Mutations in a minibinder designed against KhpA

The target was the RNA-binding protein KhpA from the Bacteroidota/Chlorobiota group.

Target sequence: MKEFIEYIVKQLVDKPEKVRIEESNSDQKTIDIKIEVDKTDIGKIVGKQGKNVNALRTLLTAVAAKDRYRATLQVKE

Starting binder sequence: SNFNFNEDELTLEFFEHLGEEFKKDAEKVGNKLEEVAKILPKYVKKIKRVAKKNGASKAVVIIYAAIMIVLALGIKHFKELMKKILKLV

Here is the predicted structure of the unmutated complex.
Amino acid sequence: MKEFIEYIVKQLVDKPEKVRIEESNSDQKTIDIKIEVDKTDIGKIVGKQGKNVNALRTLLTAVAAKDRYRATLQVKE
Amino acid sequence: SNFNFNEDELTLEFFEHLGEEFKKDAEKVGNKLEEVAKILPKYVKKIKRVAKKNGASKAVVIIYAAIMIVLALGIKHFKELMKKILKLV
């Protein structure tokens, strides 16, 4: 799971070496993803009107659904 | 089902349809990376058109292309296909 998100996020930011992806489970069927990037890159992850982060949520949902998991995504400030 | 397929909307149904078409084309060429990469520009162009209609950036095109690949092929060739997508956007 996190390898997909990590690869994509690294393509979107100016400081890919600062990208950290945390994966955890809040319950048996939920995968929780937390994205950490350099403060100067947060806008690149969120995008105008949240369009980038919403697309990332759709990607995560699609990947998780292949194994019948729910997914959440949070961008750490 | 009562799904509305809309080529102008960035829905999960849109990506499922696009992924099925991409998967069929990939199977016709034997799922070989070099041959799948040759049909990839056709699909990236479709994603770019829909992204432009929704006021989306290059970043969104990259993410949408990743969704298509995951839905069609899963992890097979993901990194290599994404490398080629980055050259097309």
């Amino acid at each position: 799971m996190k390898e997909f998100i990590e690869y994509i996020v690294k393509q979107l930011v100016d400081k890919p070496e600062k990208v950290r992806i945390e994966e955890s489970n809040s319950d048996q069927k939920t995968i929780d993803i937390k994205i950490e990037v350099d403060k100067t890159d947060i806008g690149k992850i969120v995008g105008k009107q949240g369009k980038n982060v919403n697309a990332l949520r759709t990607l995560l949902t699609a990947v998780a659904a292949k194994d019948r998991y729910r997914a959440t995504l949070q961008v750490k400030e | 089902s009562n799904f509305n397929f809309n080529e102008d909307e960035l829905t999960l149904e849109f990506f499922e349809h696009l992924g099925e078409e991409f998967k069929k084309d990939a199977e016709k060429v034997g799922n070989k990376l070099e041959e799948v990469a040759k049909i990839l520009p056709k699909y990236v162009k479709k994603i770019k058109r829909v992204a432009k209609k929704n006021g989306a950036s290059k970043a969104v095109v990259i993410i949408y292309a990743a969704i298509m690949i995951v839905l069609a092929l899963g992890i097979k060739h993901f990194k290599e296909l994404m490398k080629k997508i980055l050259k097309l956007v």

All structures were computed models of the binder with its target, and all binding outcomes were predicted from them rather than measured.

(1) The binder mutation I63S, in helix 3, was predicted to weaken binding greatly. I63 had nestled among target residues L12, N52, A55, L56 and L59, whereas the serine candidate could not be placed reliably on the target. A small polar side chain probably left this largely hydrophobic patch unfilled.

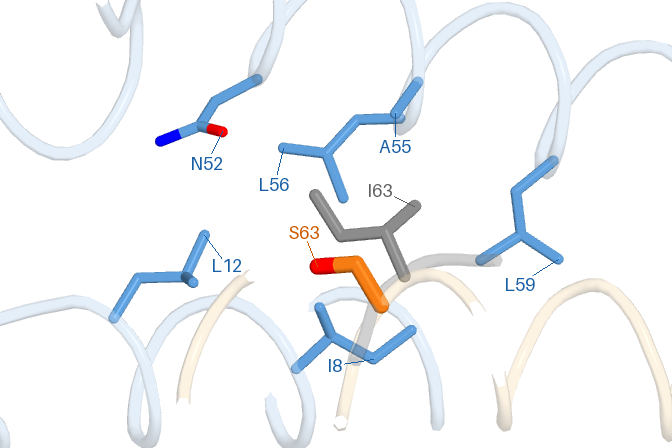
Binder mutation I63S, with the old side chain in gray, the new one in orange, and target I8, L12, N52, A55, L56 and L59 in blue. Dashes in these pictures mark polar contacts in a single prediction; the discussion ignores those that don't recur across predictions.

(2) K79N, in helix 4, left predicted binding about where it was in the starting design. Asparagine lay against target Y7 as lysine had, suggesting that this contact did not need a positive charge. Binder I63 lost its contact with target L12, and the mutation was not kept.

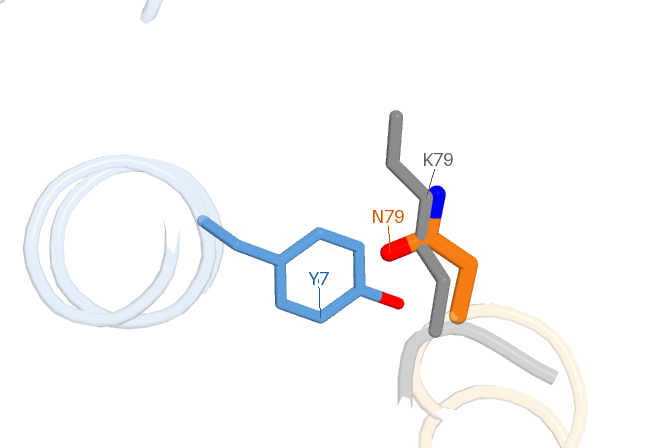
Binder mutation K79N beside target Y7.

(3) With G55I, in the loop before helix 3, the binder was far less likely to bind, by the model. Glycine had only grazed target K51, and the candidate had no dependable bound arrangement. So slight a contact did not explain the loss, although the loop may have been unable to accommodate a side chain branched next to the backbone.

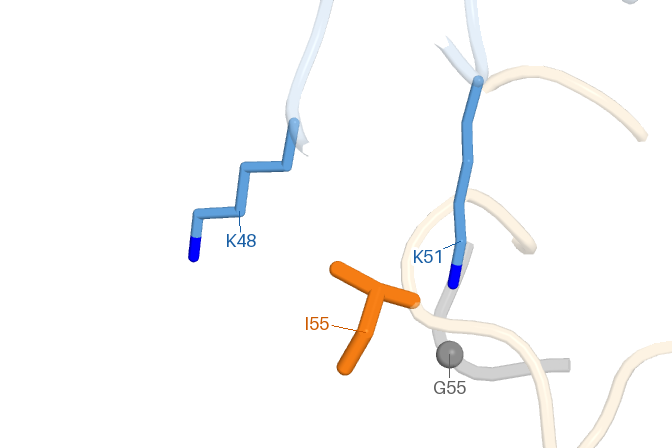
The G55I candidate laid onto the earlier design's pose, with target K48 and K51.

(4) L71I, in helix 3, made no appreciable difference to predicted binding. Leucine had rested against target A62, while the isoleucine residue instead formed a backbone hydrogen bond to target K66. One interaction apparently offset the other, and leucine was retained.

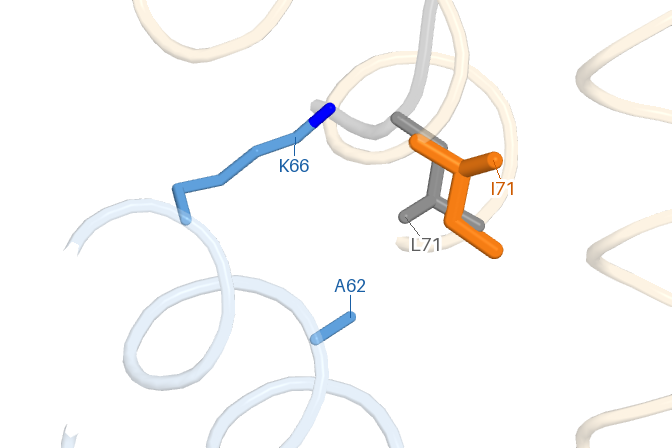
Binder mutation L71I with target A62 and K66.

(5) The K83T candidate, altered in helix 4, was about as likely to bind as the starting design, by the model. Both side chains only brushed target Y7, consistent with a peripheral position where length and charge mattered little. The mutation was set aside.

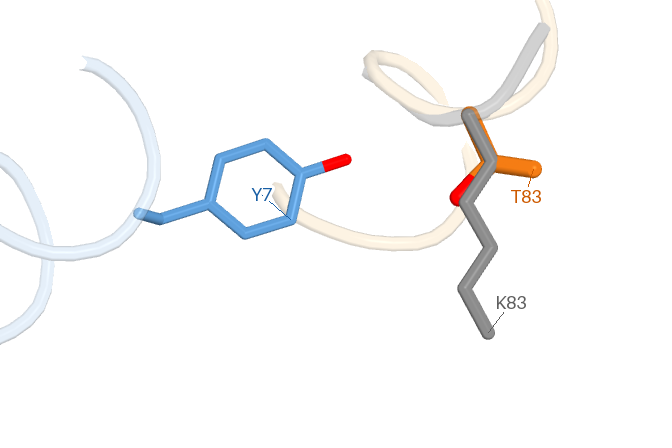
Binder mutation K83T near target Y7.

(6) Y64L, in helix 3, was predicted to weaken binding sharply. Tyrosine had lain against target A55, and with leucine the model found no convincing complex. The broad aromatic ring may have covered the small alanine, or supported the binder's own fold, in a way that leucine could not.

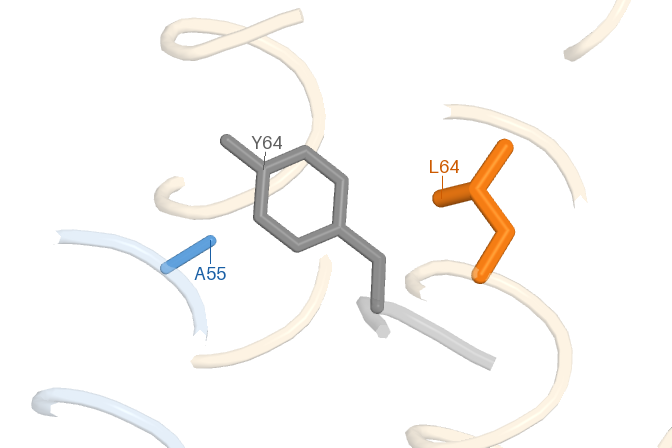
Binder mutation Y64L beside target A55.

(7) The loop mutation G55E had essentially no effect on predicted binding and was not kept. Like glycine, glutamate made only glancing contact with target K51, and no salt bridge appeared despite the opposite charges. Glycine was therefore not essential here, which suggested that isoleucine's shape or hydrophobicity had caused the earlier loss.

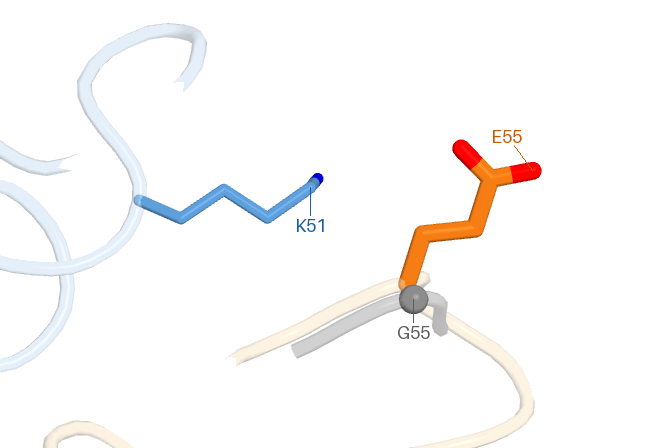
Binder mutation G55E near target K51.

(8) I75V, in the loop between helices 3 and 4, was predicted neither to strengthen nor to weaken binding. Isoleucine had made no consistent contact with the target, whereas valine met target F4, and binder A59 settled against target L12. These added contacts brought no evident benefit, and the starting design remained the best design so far.

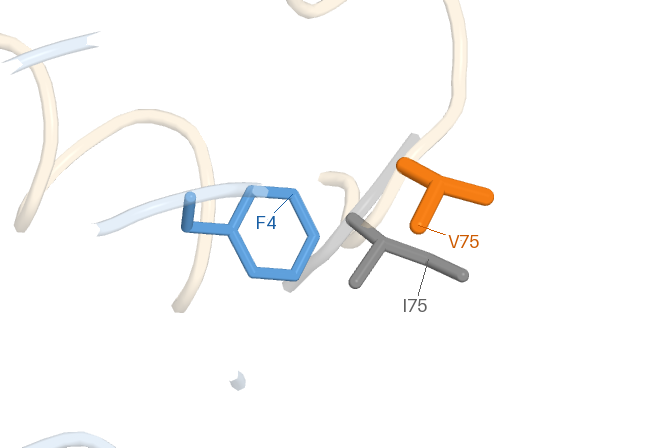
Binder mutation I75V with target F4.

(9) By the model, A59L in helix 3 made the binder much less likely to bind. Alanine had sat just within reach of target L12 and N52, and the leucine candidate could not be positioned with confidence. There was probably too little room for a larger side chain, even one chemically suited to a neighboring leucine.

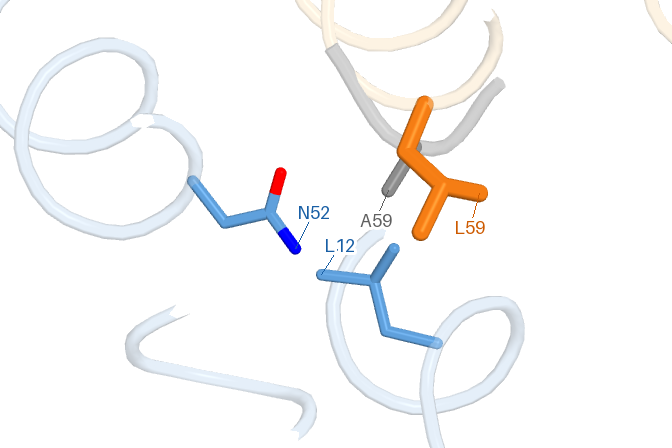
Binder mutation A59L with target L12 and N52.

(10) I67G, also in helix 3, was predicted to strengthen binding greatly. Isoleucine had pressed against target T58 and L59, while glycine only skimmed L59. Helix 1 of the binder gained contacts, with its L12 meeting target T58 and its F15 meeting target A62, although binder K23 also came near the like charge of target K66. Glycine usually destabilizes a helix, so the gain suggested that isoleucine's bulk had held helix 1 away from the target. This candidate became the best design so far.

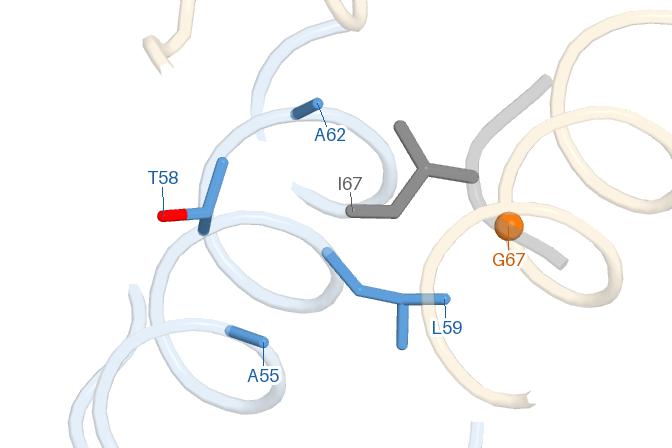
Binder mutation I67G with target A55, T58, L59 and A62.

(11) Adding L12P to helix 1 of the I67G design left predicted binding much the same. The binder's leucine had contacted target T58 and A62, and proline kept only T58, while binder I62 gained a contact with target L12. Proline tends to disrupt helices but may have been tolerated this close to the binder's N terminus. It was not carried forward.

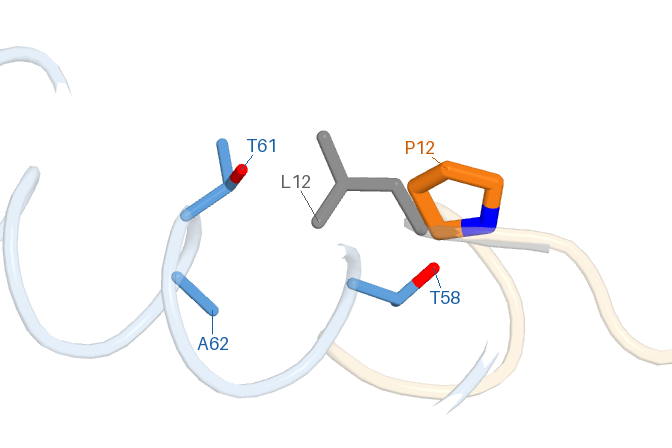
Binder mutation L12P with target T58, T61 and A62.

(12) The loop mutation I75E made the I67G design more likely to bind, by the model. Isoleucine had scarcely reached target F4, whereas glutamate lay against it, and binder I62 gained a contact with target L12. Glutamate's methylene groups could plausibly meet the ring while its charged end stayed in water. Valine had also reached F4 without benefit, though in the starting design, so that contact alone might not explain the gain. I75E joined I67G in the best design so far.

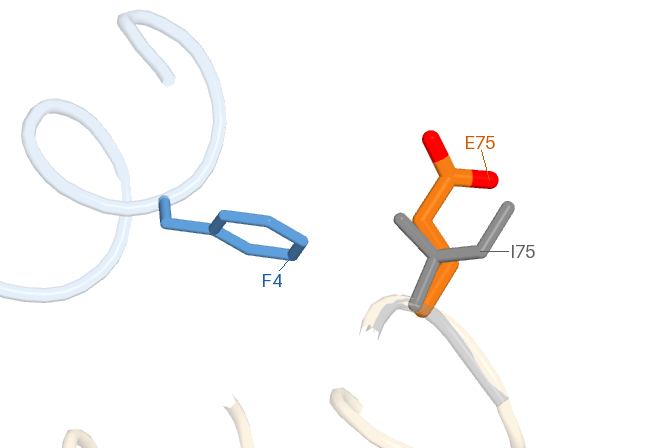
Binder mutation I75E beside target F4.

(13) K83R, in helix 4, did not noticeably change predicted binding relative to the double mutant. Arginine can stack on aromatic rings, but like lysine it stayed at the fringe of target Y7. The result agreed with that for threonine at this position, and lysine was retained.

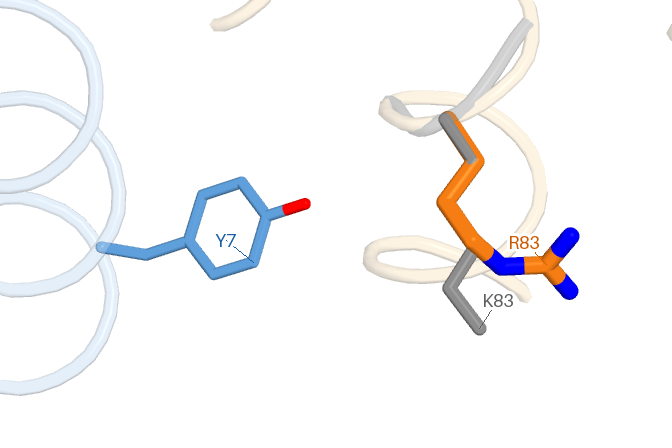
Binder mutation K83R near target Y7.

(14) F15L, in helix 1, was predicted to strengthen binding. Phenylalanine had contacted target T58, L59 and A62, and leucine kept T58 and L59 while giving up A62. The benefit thus did not come from a new contact at this position, and the smaller, more flexible side chain may simply have fitted the target helix better. F15L was carried forward with I67G and I75E.

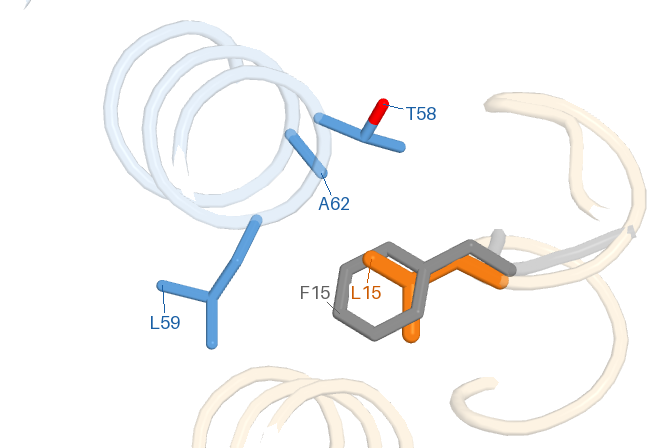
Binder mutation F15L with target T58, L59 and A62.

(15) With S57H, in the loop before helix 3, the candidate was about as likely to bind as the best design so far, by the model. Serine had formed a hydrogen bond to target N52, whereas histidine made no lasting contact, and binder V60 also lost touch with N52. These interactions apparently contributed little, but the mutation offered no advantage and was not kept.

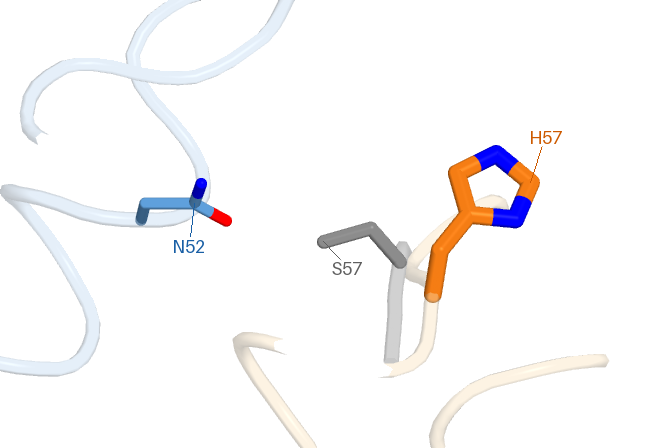
Binder mutation S57H near target N52.

(16) L71I, made this time in helix 3 of the triple mutant, left predicted binding essentially unchanged. Leucine had leaned on target A62, V63 and K66 and formed a backbone hydrogen bond to K66, while isoleucine only brushed A62 and K66. The contacts did not explain why this loss was tolerated. Leucine stayed in place.

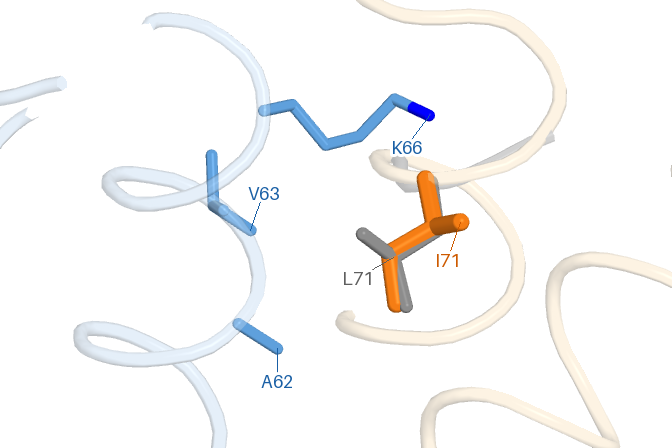
Binder mutation L71I with target A62, V63 and K66.

(17) A66M, in helix 3, was predicted to leave binding at about the same level. Alanine had contacted target I8, and methionine extended to target F4 and Y7 as well. Binder E75 gained a hydrogen bond to the backbone of target M1 but approached the like charge of target E3, which binder F78 now touched. Meanwhile, binder L15, V60 and I62 lost their contacts with target L59, N52 and L12, respectively. Gains near the target's N terminus appeared to be balanced by losses elsewhere, and the mutation was not kept.

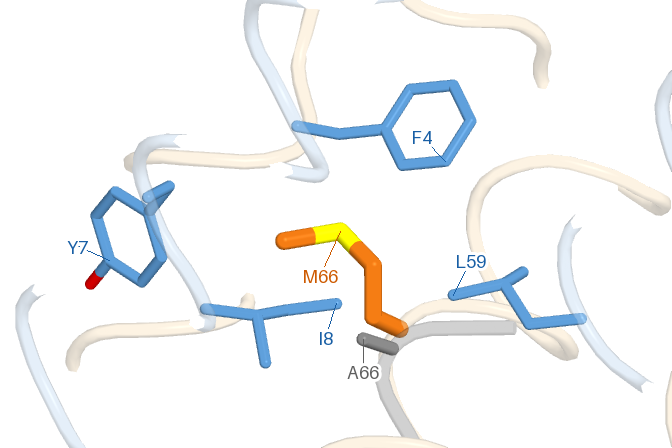
Binder mutation A66M with target F4, Y7, I8 and L59.

The best design overall was candidate 14, which carried F15L, I67G and I75E. By the model, it was far more likely to bind than the starting design, and its interface was predicted with confidence.

Final binder sequence: SNFNFNEDELTLEFLEHLGEEFKKDAEKVGNKLEEVAKILPKYVKKIKRVAKKNGASKAVVIIYAAGMIVLALGEKHFKELMKKILKLV

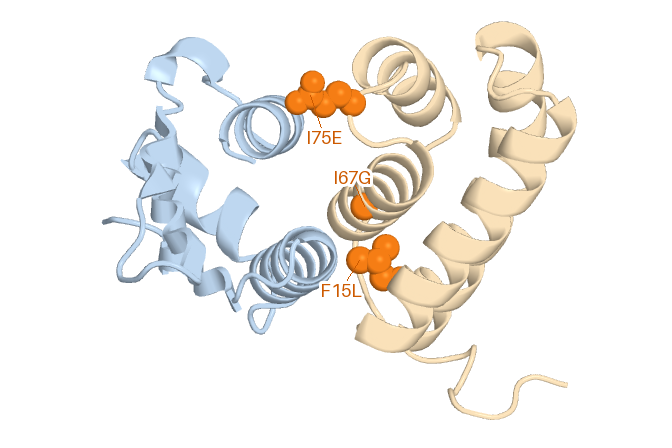
The final complex, with the target in pale blue, the binder in pale orange and the side chains that differ from the starting design as orange spheres.

Taken together, the predictions favored a mainly hydrophobic binder face against the target's helices, centered on binder helix 3. They favored a large aliphatic side chain at binder position 63, set among target L12, N52, A55, L56 and L59, and tyrosine over leucine at position 64, against target A55. Nearby, they favored small residues: alanine at 59 and glycine at 67, the latter apparently letting helix 1 close onto the target. Leucine was preferred to phenylalanine at binder position 15, against target T58 and L59, and glutamate to isoleucine at 75, beside target F4.

Binder V70, F78, M82 and L86 extended the modeled interface over target F4, Y7, Q11 and V63, but were never varied. Binder positions 12, 57, 66, 71, 79 and 83 accepted the mutations tried without predicted benefit. The changes to avoid, according to the predictions, were a small polar residue at binder position 63, loss of the tyrosine at 64, bulky side chains at 59 or 67, and isoleucine in the loop at 55. Additional contacts did not by themselves strengthen predicted binding, and the largest predicted gain came from removing a side chain.